Engineer: The target is a phosphopantetheine-containing protein from the FCB group.

Target sequence: MREKLLAYLADRIDGTELEDDTPIFSSGLIDSFDMVDLVLFIEKEAGLEMQAAEITLENFDSLGKILAFVETRSAT

Starting antibody Fv, numbered sequentially along each chain: VH: EVKLVESGGGLVQPGGSRKLSCAASGFTFSALGMAWVRQAPGKGPEWVAFILVKIDKIYYADTVTGRFTISRENAKNTLYLEMSSLRSEDTAMYYCARNDGEGRSPSGLDYWGQGTSVTVSS VL: DVVMTQTPLSLPVSLGDQASISCRSSQSLVRSPSNIRLHWYLQKPGQSPKLLIYKLSNRASGVPDRFSGSGSGTDFTLKISRVEAEDLGVYFCSQTLQNTMTFGGGTKLEIK

Co-folded model of the target and the binder:
Amino acid sequence: MREKLLAYLADRIDGTELEDDTPIFSSGLIDSFDMVDLVLFIEKEAGLEMQAAEITLENFDSLGKILAFVETRSAT
Amino acid sequence: EVKLVESGGGLVQPGGSRKLSCAASGFTFSALGMAWVRQAPGKGPEWVAFILVKIDKIYYADTVTGRFTISRENAKNTLYLEMSSLRSEDTAMYYCARNDGEGRSPSGLDYWGQGTSVTVSS
Amino acid sequence: DVVMTQTPLSLPVSLGDQASISCRSSQSLVRSPSNIRLHWYLQKPGQSPKLLIYKLSNRASGVPDRFSGSGSGTDFTLKISRVEAEDLGVYFCSQTLQNTMTFGGGTKLEIK
């Protein structure tokens, strides 16, 4: 998942070095259209269906937060 | 078959109100973002509002902010536009349109209804 | 606001000709190399607009390969390699930056 997500974001966030805690939405690196596309990409790659209440800055505003969220939803 | 059918247009006085509806069928309505776009006679389209999926965001054009409200009822497959304080400049064909949200989809509007006409005239 | 300017206003052609339609934005539409927020629509007479090209050069479903989009950060071109009767109508470019959407004024493709 990490490698796929890094490749996806690098393609959308031109030339930016992404650390796990780099803010991506609150910083303006991606906009709302990008966020919708990101959510749909994650749902497809992880086999998840997410609700709007789950798509928050706490869960989604960085690579590290997204990876932690996906791991939690994928764990038994 | 995808269908978007707008209704609720007509003649209205300046300062009046109007509520437009868009009935959707042929796709999973709740999975896609939706927009209203208007087009005055002989002019290019003008975006009015859009409502995104997944992130509960709504955006309005500056020309309608504070006067128009976009909403949706997913259980009824229906998009709405409530218009108030109408002006002659709001006279246009109003289109309902969907945003294709399938991973490789752009922020573009891939299907548009046939429109409903709103005329603001005294 | 991002202003979209189209040229020409009218483009008379013969069937089978190549056509080129220009669109210019008042600011760069590039978010990244694969995320250029420029789209093209066709409005045939008596119809609503239909999406042709999204994110600079990607053809929408069912759009023939004679349509191609290209450009830079502010200057964009839609090409039609061989104009057919079904291609006649008004072409609009649009942008989707900053959670907004704006359209050009249109270019009418018509028969000489």

Analyst: Every structure and binding effect discussed here is computed, not measured.

Engineer: The first round is heavy-chain G108F with light-chain T96S. G108 has no steady target contact, and T96 grazes target D31 and F33. What happens?

Analyst: The pair is predicted to diminish binding greatly, leaving no reliable pose. A phenylalanine ring may not fit where glycine sat, but this round cannot separate the edits.

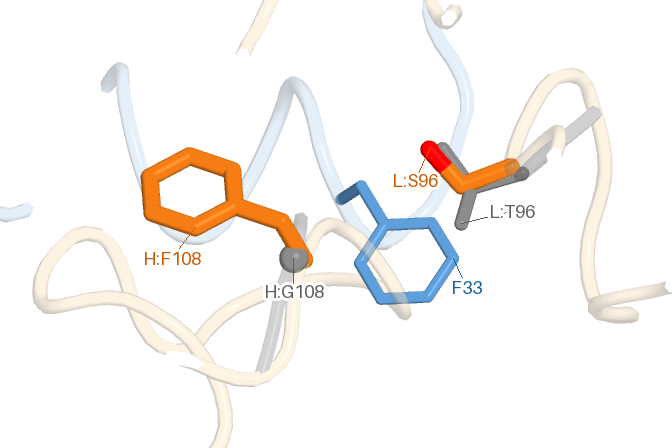
Light-chain T96S and heavy-chain G108F overlaid on the lead's pose near target F33, with old side chains gray, new ones orange and target residues blue. Dashes in these pictures mark polar contacts in a single prediction; only those that persist from model to model count as bonds in the text.

Engineer: What about light-chain S34Y/R37S? S34 hydrogen-bonds to target D11, including its backbone, and R37 forms salt bridges with target D31 and D34.

Analyst: Predicted binding falls sharply, and the placement becomes uncertain. Serine cannot replace arginine's charge, and tyrosine may be too long for the close fit against D11.

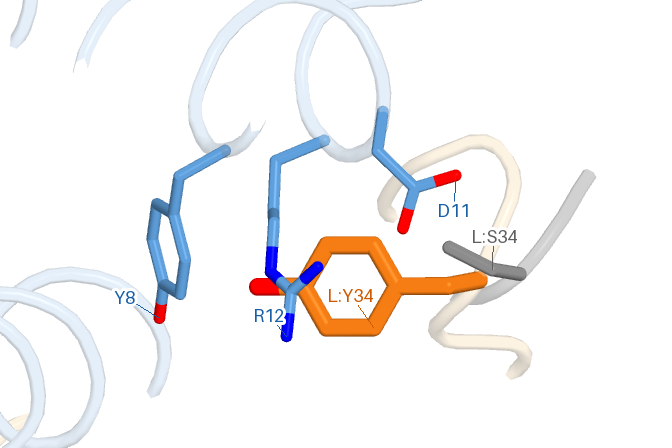
Light-chain S34Y overlaid on the lead's pose beside target Y8, D11 and R12.

Engineer: Next is heavy-chain V53P/D56S with light-chain R37H. V53 brushes target V36, D56 brushes target A52, and R37 holds those salt bridges.

Analyst: Together they are predicted to diminish binding severely, with no dependable pose. Histidine, shorter and mostly neutral, probably pairs poorly with the aspartates, while proline could distort CDR-H2.

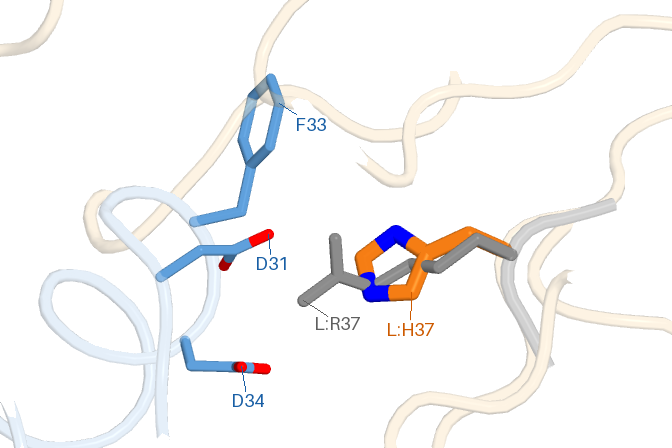
Light-chain R37H overlaid on the lead's pose beside target D31, F33 and D34.

Engineer: And heavy-chain E102M/S105F in CDR-H3? E102 makes no lasting contact, and S105 only skims target D37.

Analyst: This is predicted to diminish binding clearly. No trustworthy pose emerges, and such sparse starting contacts do not explain why.

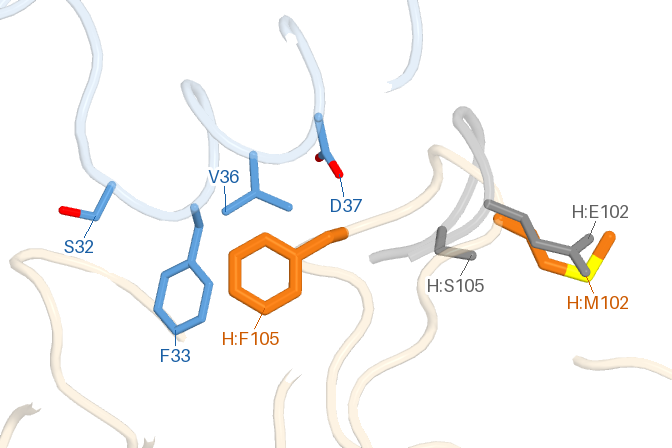
Heavy-chain S105F and E102M overlaid on the lead's pose near target S32, F33, V36 and D37.

Engineer: How about heavy-chain F50V with light-chain S32N? F50 rests against target F33. The light-chain serine hydrogen-bonds to the backbone of target D11 and leans on target R12.

Analyst: Predicted binding is about unchanged, so the lead stays. V50 has no steady contact, N32 only grazes target R12 and D34, and light-chain R31 loses its salt bridge to D34. These contacts seem dispensable here.

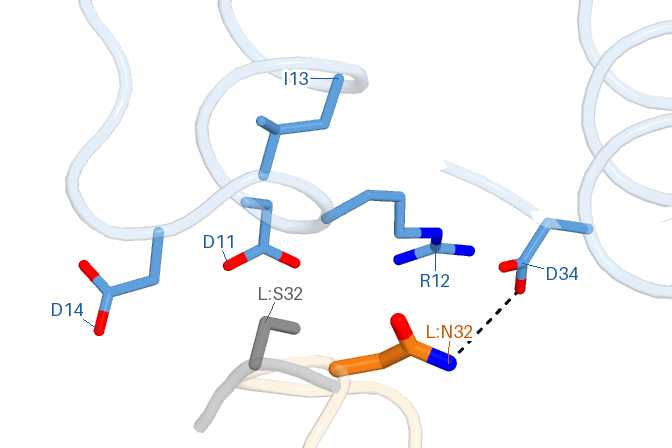
Light-chain S32N beside target D11, R12, I13, D14 and D34.

Engineer: Now heavy-chain L52S with light-chain S32L. L52 nestles against target S32, F33 and V36, and the light-chain serine binds the target D11 backbone.

Analyst: These are predicted to diminish binding greatly, and no convincing pose remains. Serine likely leaves the hydrophobic patch poorly covered, though placing leucine in a polar setting may also hurt.

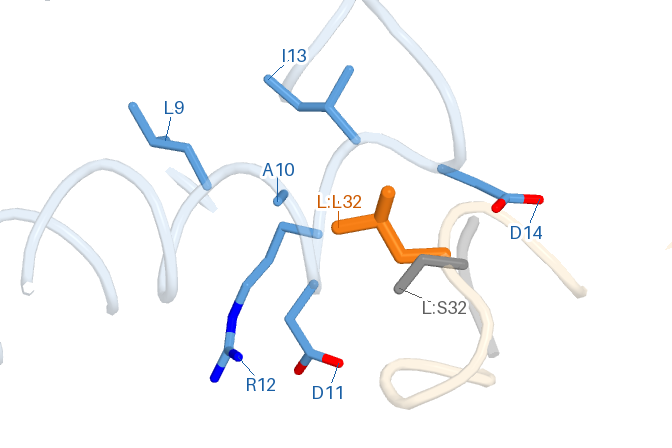
Light-chain S32L overlaid on the lead's pose beside target residues L9 through D14.

Engineer: What does heavy-chain K57Y/Y59L do? K57 lightly contacts target S32, while Y59 packs against it and hydrogen-bonds to it.

Analyst: It is predicted to diminish binding plainly, with the pose in doubt. Leucine cannot supply tyrosine's hydrogen bond, which may account for some of the loss.

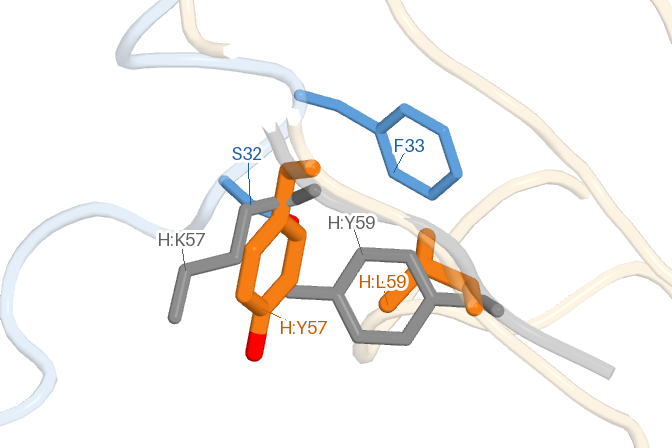
Heavy-chain K57Y and Y59L near target S32 and F33.

Engineer: Then heavy-chain D56E/Y59W with light-chain S32N? The old residues brush target A52, bond to target S32 and bond to target D11, respectively.

Analyst: Predicted binding drops steeply, without a reliable pose. S32N was tolerated earlier, so suspicion falls on the heavy-chain edits, perhaps on tryptophan's greater bulk and missing hydroxyl.

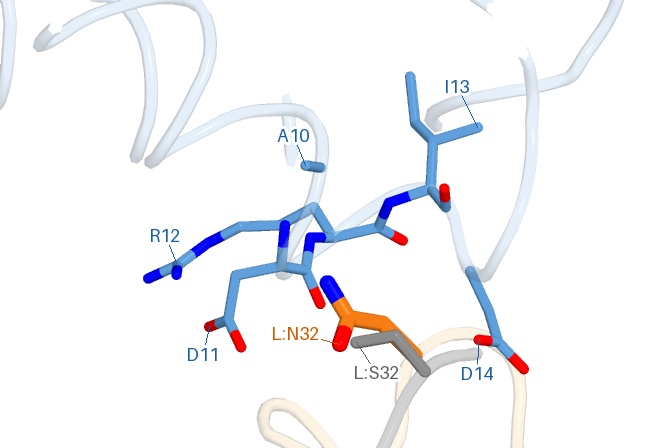
Light-chain S32N overlaid on the lead's pose beside target residues A10 through D14.

Engineer: Next comes heavy-chain G33T with light-chain L97S/Q98N. Only Q98 has any steady contact, a faint one with target D31.

Analyst: The combination is predicted to boost binding clearly and becomes the current lead. T33 grazes target F33, and S97 and N98 graze target D31. Heavy-chain I55 loses its packing on target M35, and light-chain N35 its hydrogen bond to target D34. The contacts do not explain the gain.

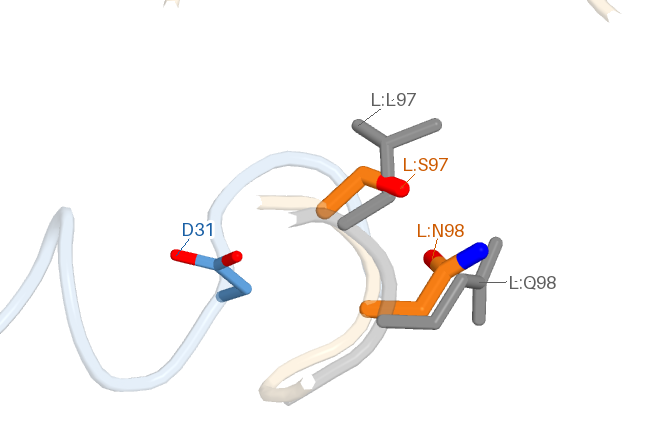
Light-chain Q98N and L97S beside target D31.

Engineer: On that lead, what about heavy-chain A31P with light-chain V30F? Neither old residue contacts the target steadily.

Analyst: They are predicted to boost binding plainly, and both carry forward. F30 now lies against target D14, while P31 stays out of contact. Heavy-chain K54 trades packing on target E43 for V36. The ring may extend the interface and proline may stiffen CDR-H1, but neither is tested alone.

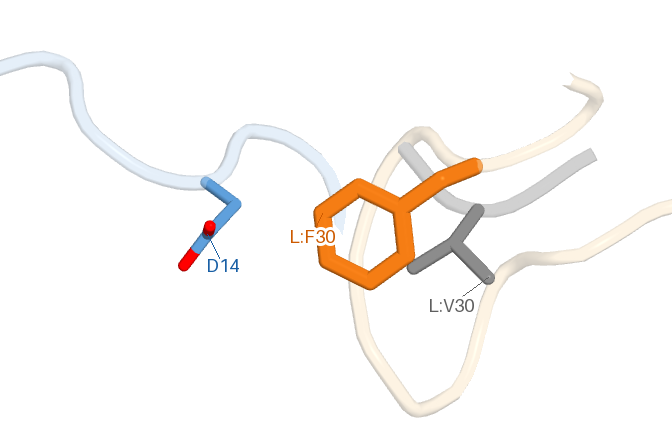
Light-chain V30F beside target D14.

Engineer: And heavy-chain E102P with light-chain N99D? E102 has no steady partner, and N99 hydrogen-bonds to the backbone of target S32.

Analyst: Little changes in predicted binding, and the current lead stands. P102 remains out of contact, and heavy-chain K54 slips off target L40. D99 keeps the backbone bond and also bonds to the serine's side chain, but repulsion from nearby target D31 may cancel that benefit.

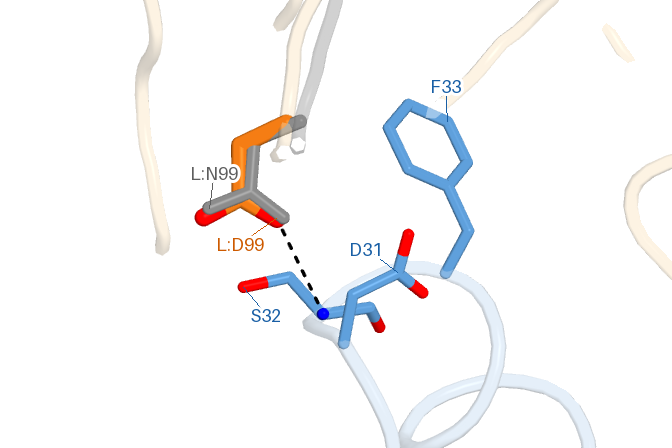
Light-chain N99D beside target D31, S32 and F33.

Engineer: How does heavy-chain L52R/D56N fare? L52 covers target S32, F33 and V36, and D56 skims target A52.

Analyst: It is predicted to diminish binding drastically, with no credible pose. A long, charged arginine probably suits that largely hydrophobic patch badly, although D56N may contribute.

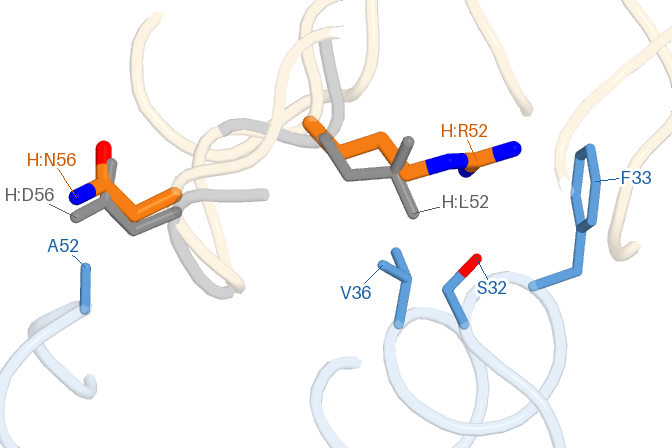
Heavy-chain L52R and D56N near target S32, F33, V36 and A52.

Engineer: What about heavy-chain T33I/L52V? T33 now brushes target F33 and V36, the patch that L52 covers.

Analyst: Predicted binding holds roughly level, so neither edit is kept. V52 retains target S32 and V36, while I33 takes over packing on F33. Heavy-chain L32 and P106 gain hydrophobic contacts as a few others lapse. Position 52 seems to accept a smaller hydrophobic residue, at least with this neighbor helping.

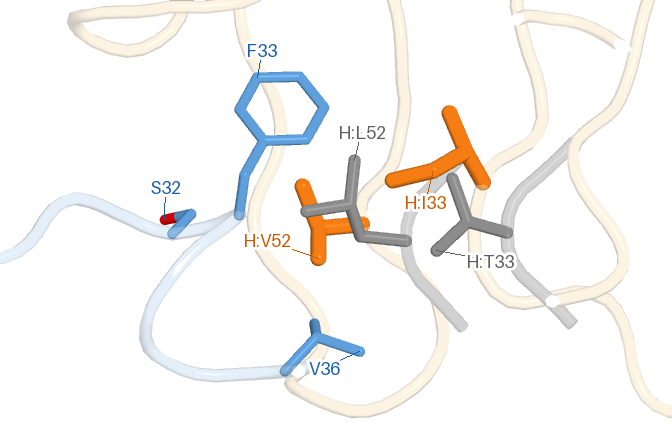
Heavy-chain L52V and T33I beside target S32, F33 and V36.

Engineer: Now heavy-chain Y59A with light-chain R37S. Y59 bonds to target S32, and R37 pairs with target D31 and D34.

Analyst: The pair is predicted to diminish binding clearly. Neither new residue keeps a steady contact. Light-chain R31 picks up a salt bridge to target D31 and light-chain M101 packs against target F33, apparently too little to compensate.

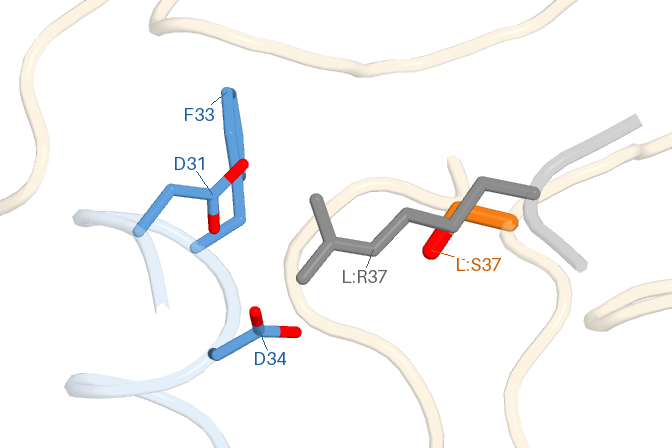
Light-chain R37S beside target D31, F33 and D34.

Engineer: And heavy-chain F50A/P106N? F50 sits against target F33, and P106 against target D37.

Analyst: Binding is predicted to stay much the same, leaving the current lead in place. A50 hardly reaches F33. N106 packs against it and hydrogen-bonds to target D34 and D37, and heavy-chain S105 gains hydrogen bonds too. These may merely offset lost packing or the cost of displacing water.

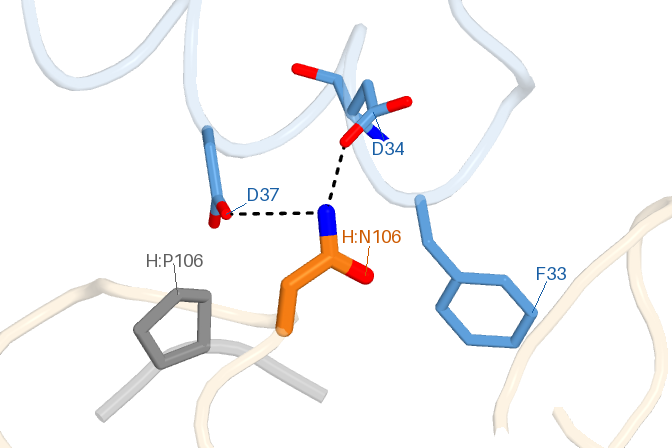
Heavy-chain P106N beside target F33, D34 and D37.

Engineer: What about heavy-chain M34E with light-chain T96S? M34 has no steady contact, and T96 now packs against target F33.

Analyst: This is predicted to boost binding plainly, giving a new lead. The heavy-chain glutamate makes no steady contact, and S96 stays against F33. Heavy-chain L32 and P106 gain packing on target L40 and V36, which heavy-chain K54 gives up, so the effect may be indirect. Tolerance of T96S here suggests G108F caused the first round's loss, though the backgrounds differ.

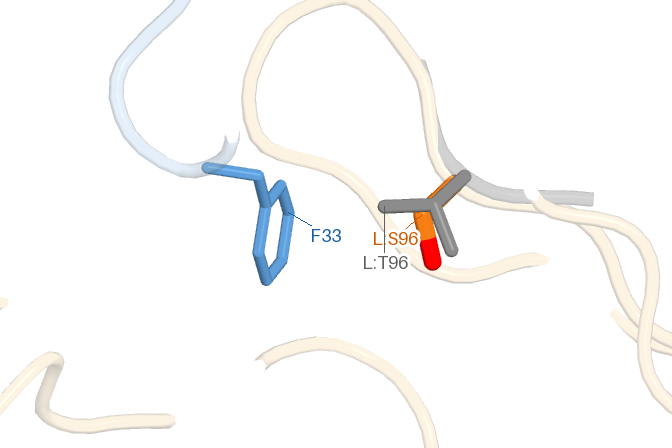
Light-chain T96S beside target F33.

Engineer: Which design is best overall?

Analyst: This one, with heavy-chain A31P/G33T/M34E and light-chain V30F/T96S/L97S/Q98N. It is predicted to bind far better than the start, with a confidently modelled interface.

Final sequence: VH: EVKLVESGGGLVQPGGSRKLSCAASGFTFSPLTEAWVRQAPGKGPEWVAFILVKIDKIYYADTVTGRFTISRENAKNTLYLEMSSLRSEDTAMYYCARNDGEGRSPSGLDYWGQGTSVTVSS VL: DVVMTQTPLSLPVSLGDQASISCRSSQSLFRSPSNIRLHWYLQKPGQSPKLLIYKLSNRASGVPDRFSGSGSGTDFTLKISRVEAEDLGVYFCSQSSNNTMTFGGGTKLEIK

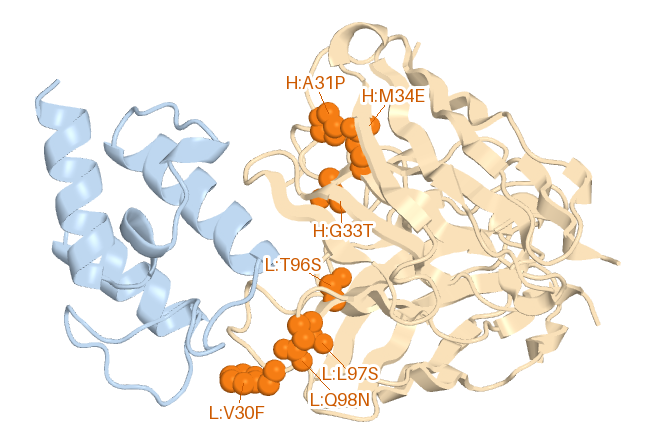
The whole final complex, with the target pale blue, the binder pale orange and side chains that differ from the start as orange spheres.

Engineer: What does this target want from a binder?

Analyst: The predictions favor hydrophobic cover for its helix around F33 and V36, supplied by heavy-chain L52, I55 and P106, with charged and polar partners around it. Light-chain R37 and R31 meet the acidic patch at target D31 and D34, and heavy-chain K54 meets target E43. Heavy-chain Y59 and light-chain N99 hydrogen-bond to target S32, and small light-chain serines 32 and 34 reach target D11. Heavy-chain F50 can shrink with little predicted cost.

The predicted gains come from editing residues with little or no direct contact while keeping that core. The predictions disfavor replacing light-chain R37 or heavy-chain Y59, putting polar or charged residues at heavy-chain 52, and adding bulk at heavy-chain 108 or light-chain 34, though each of those warnings rests on combined edits.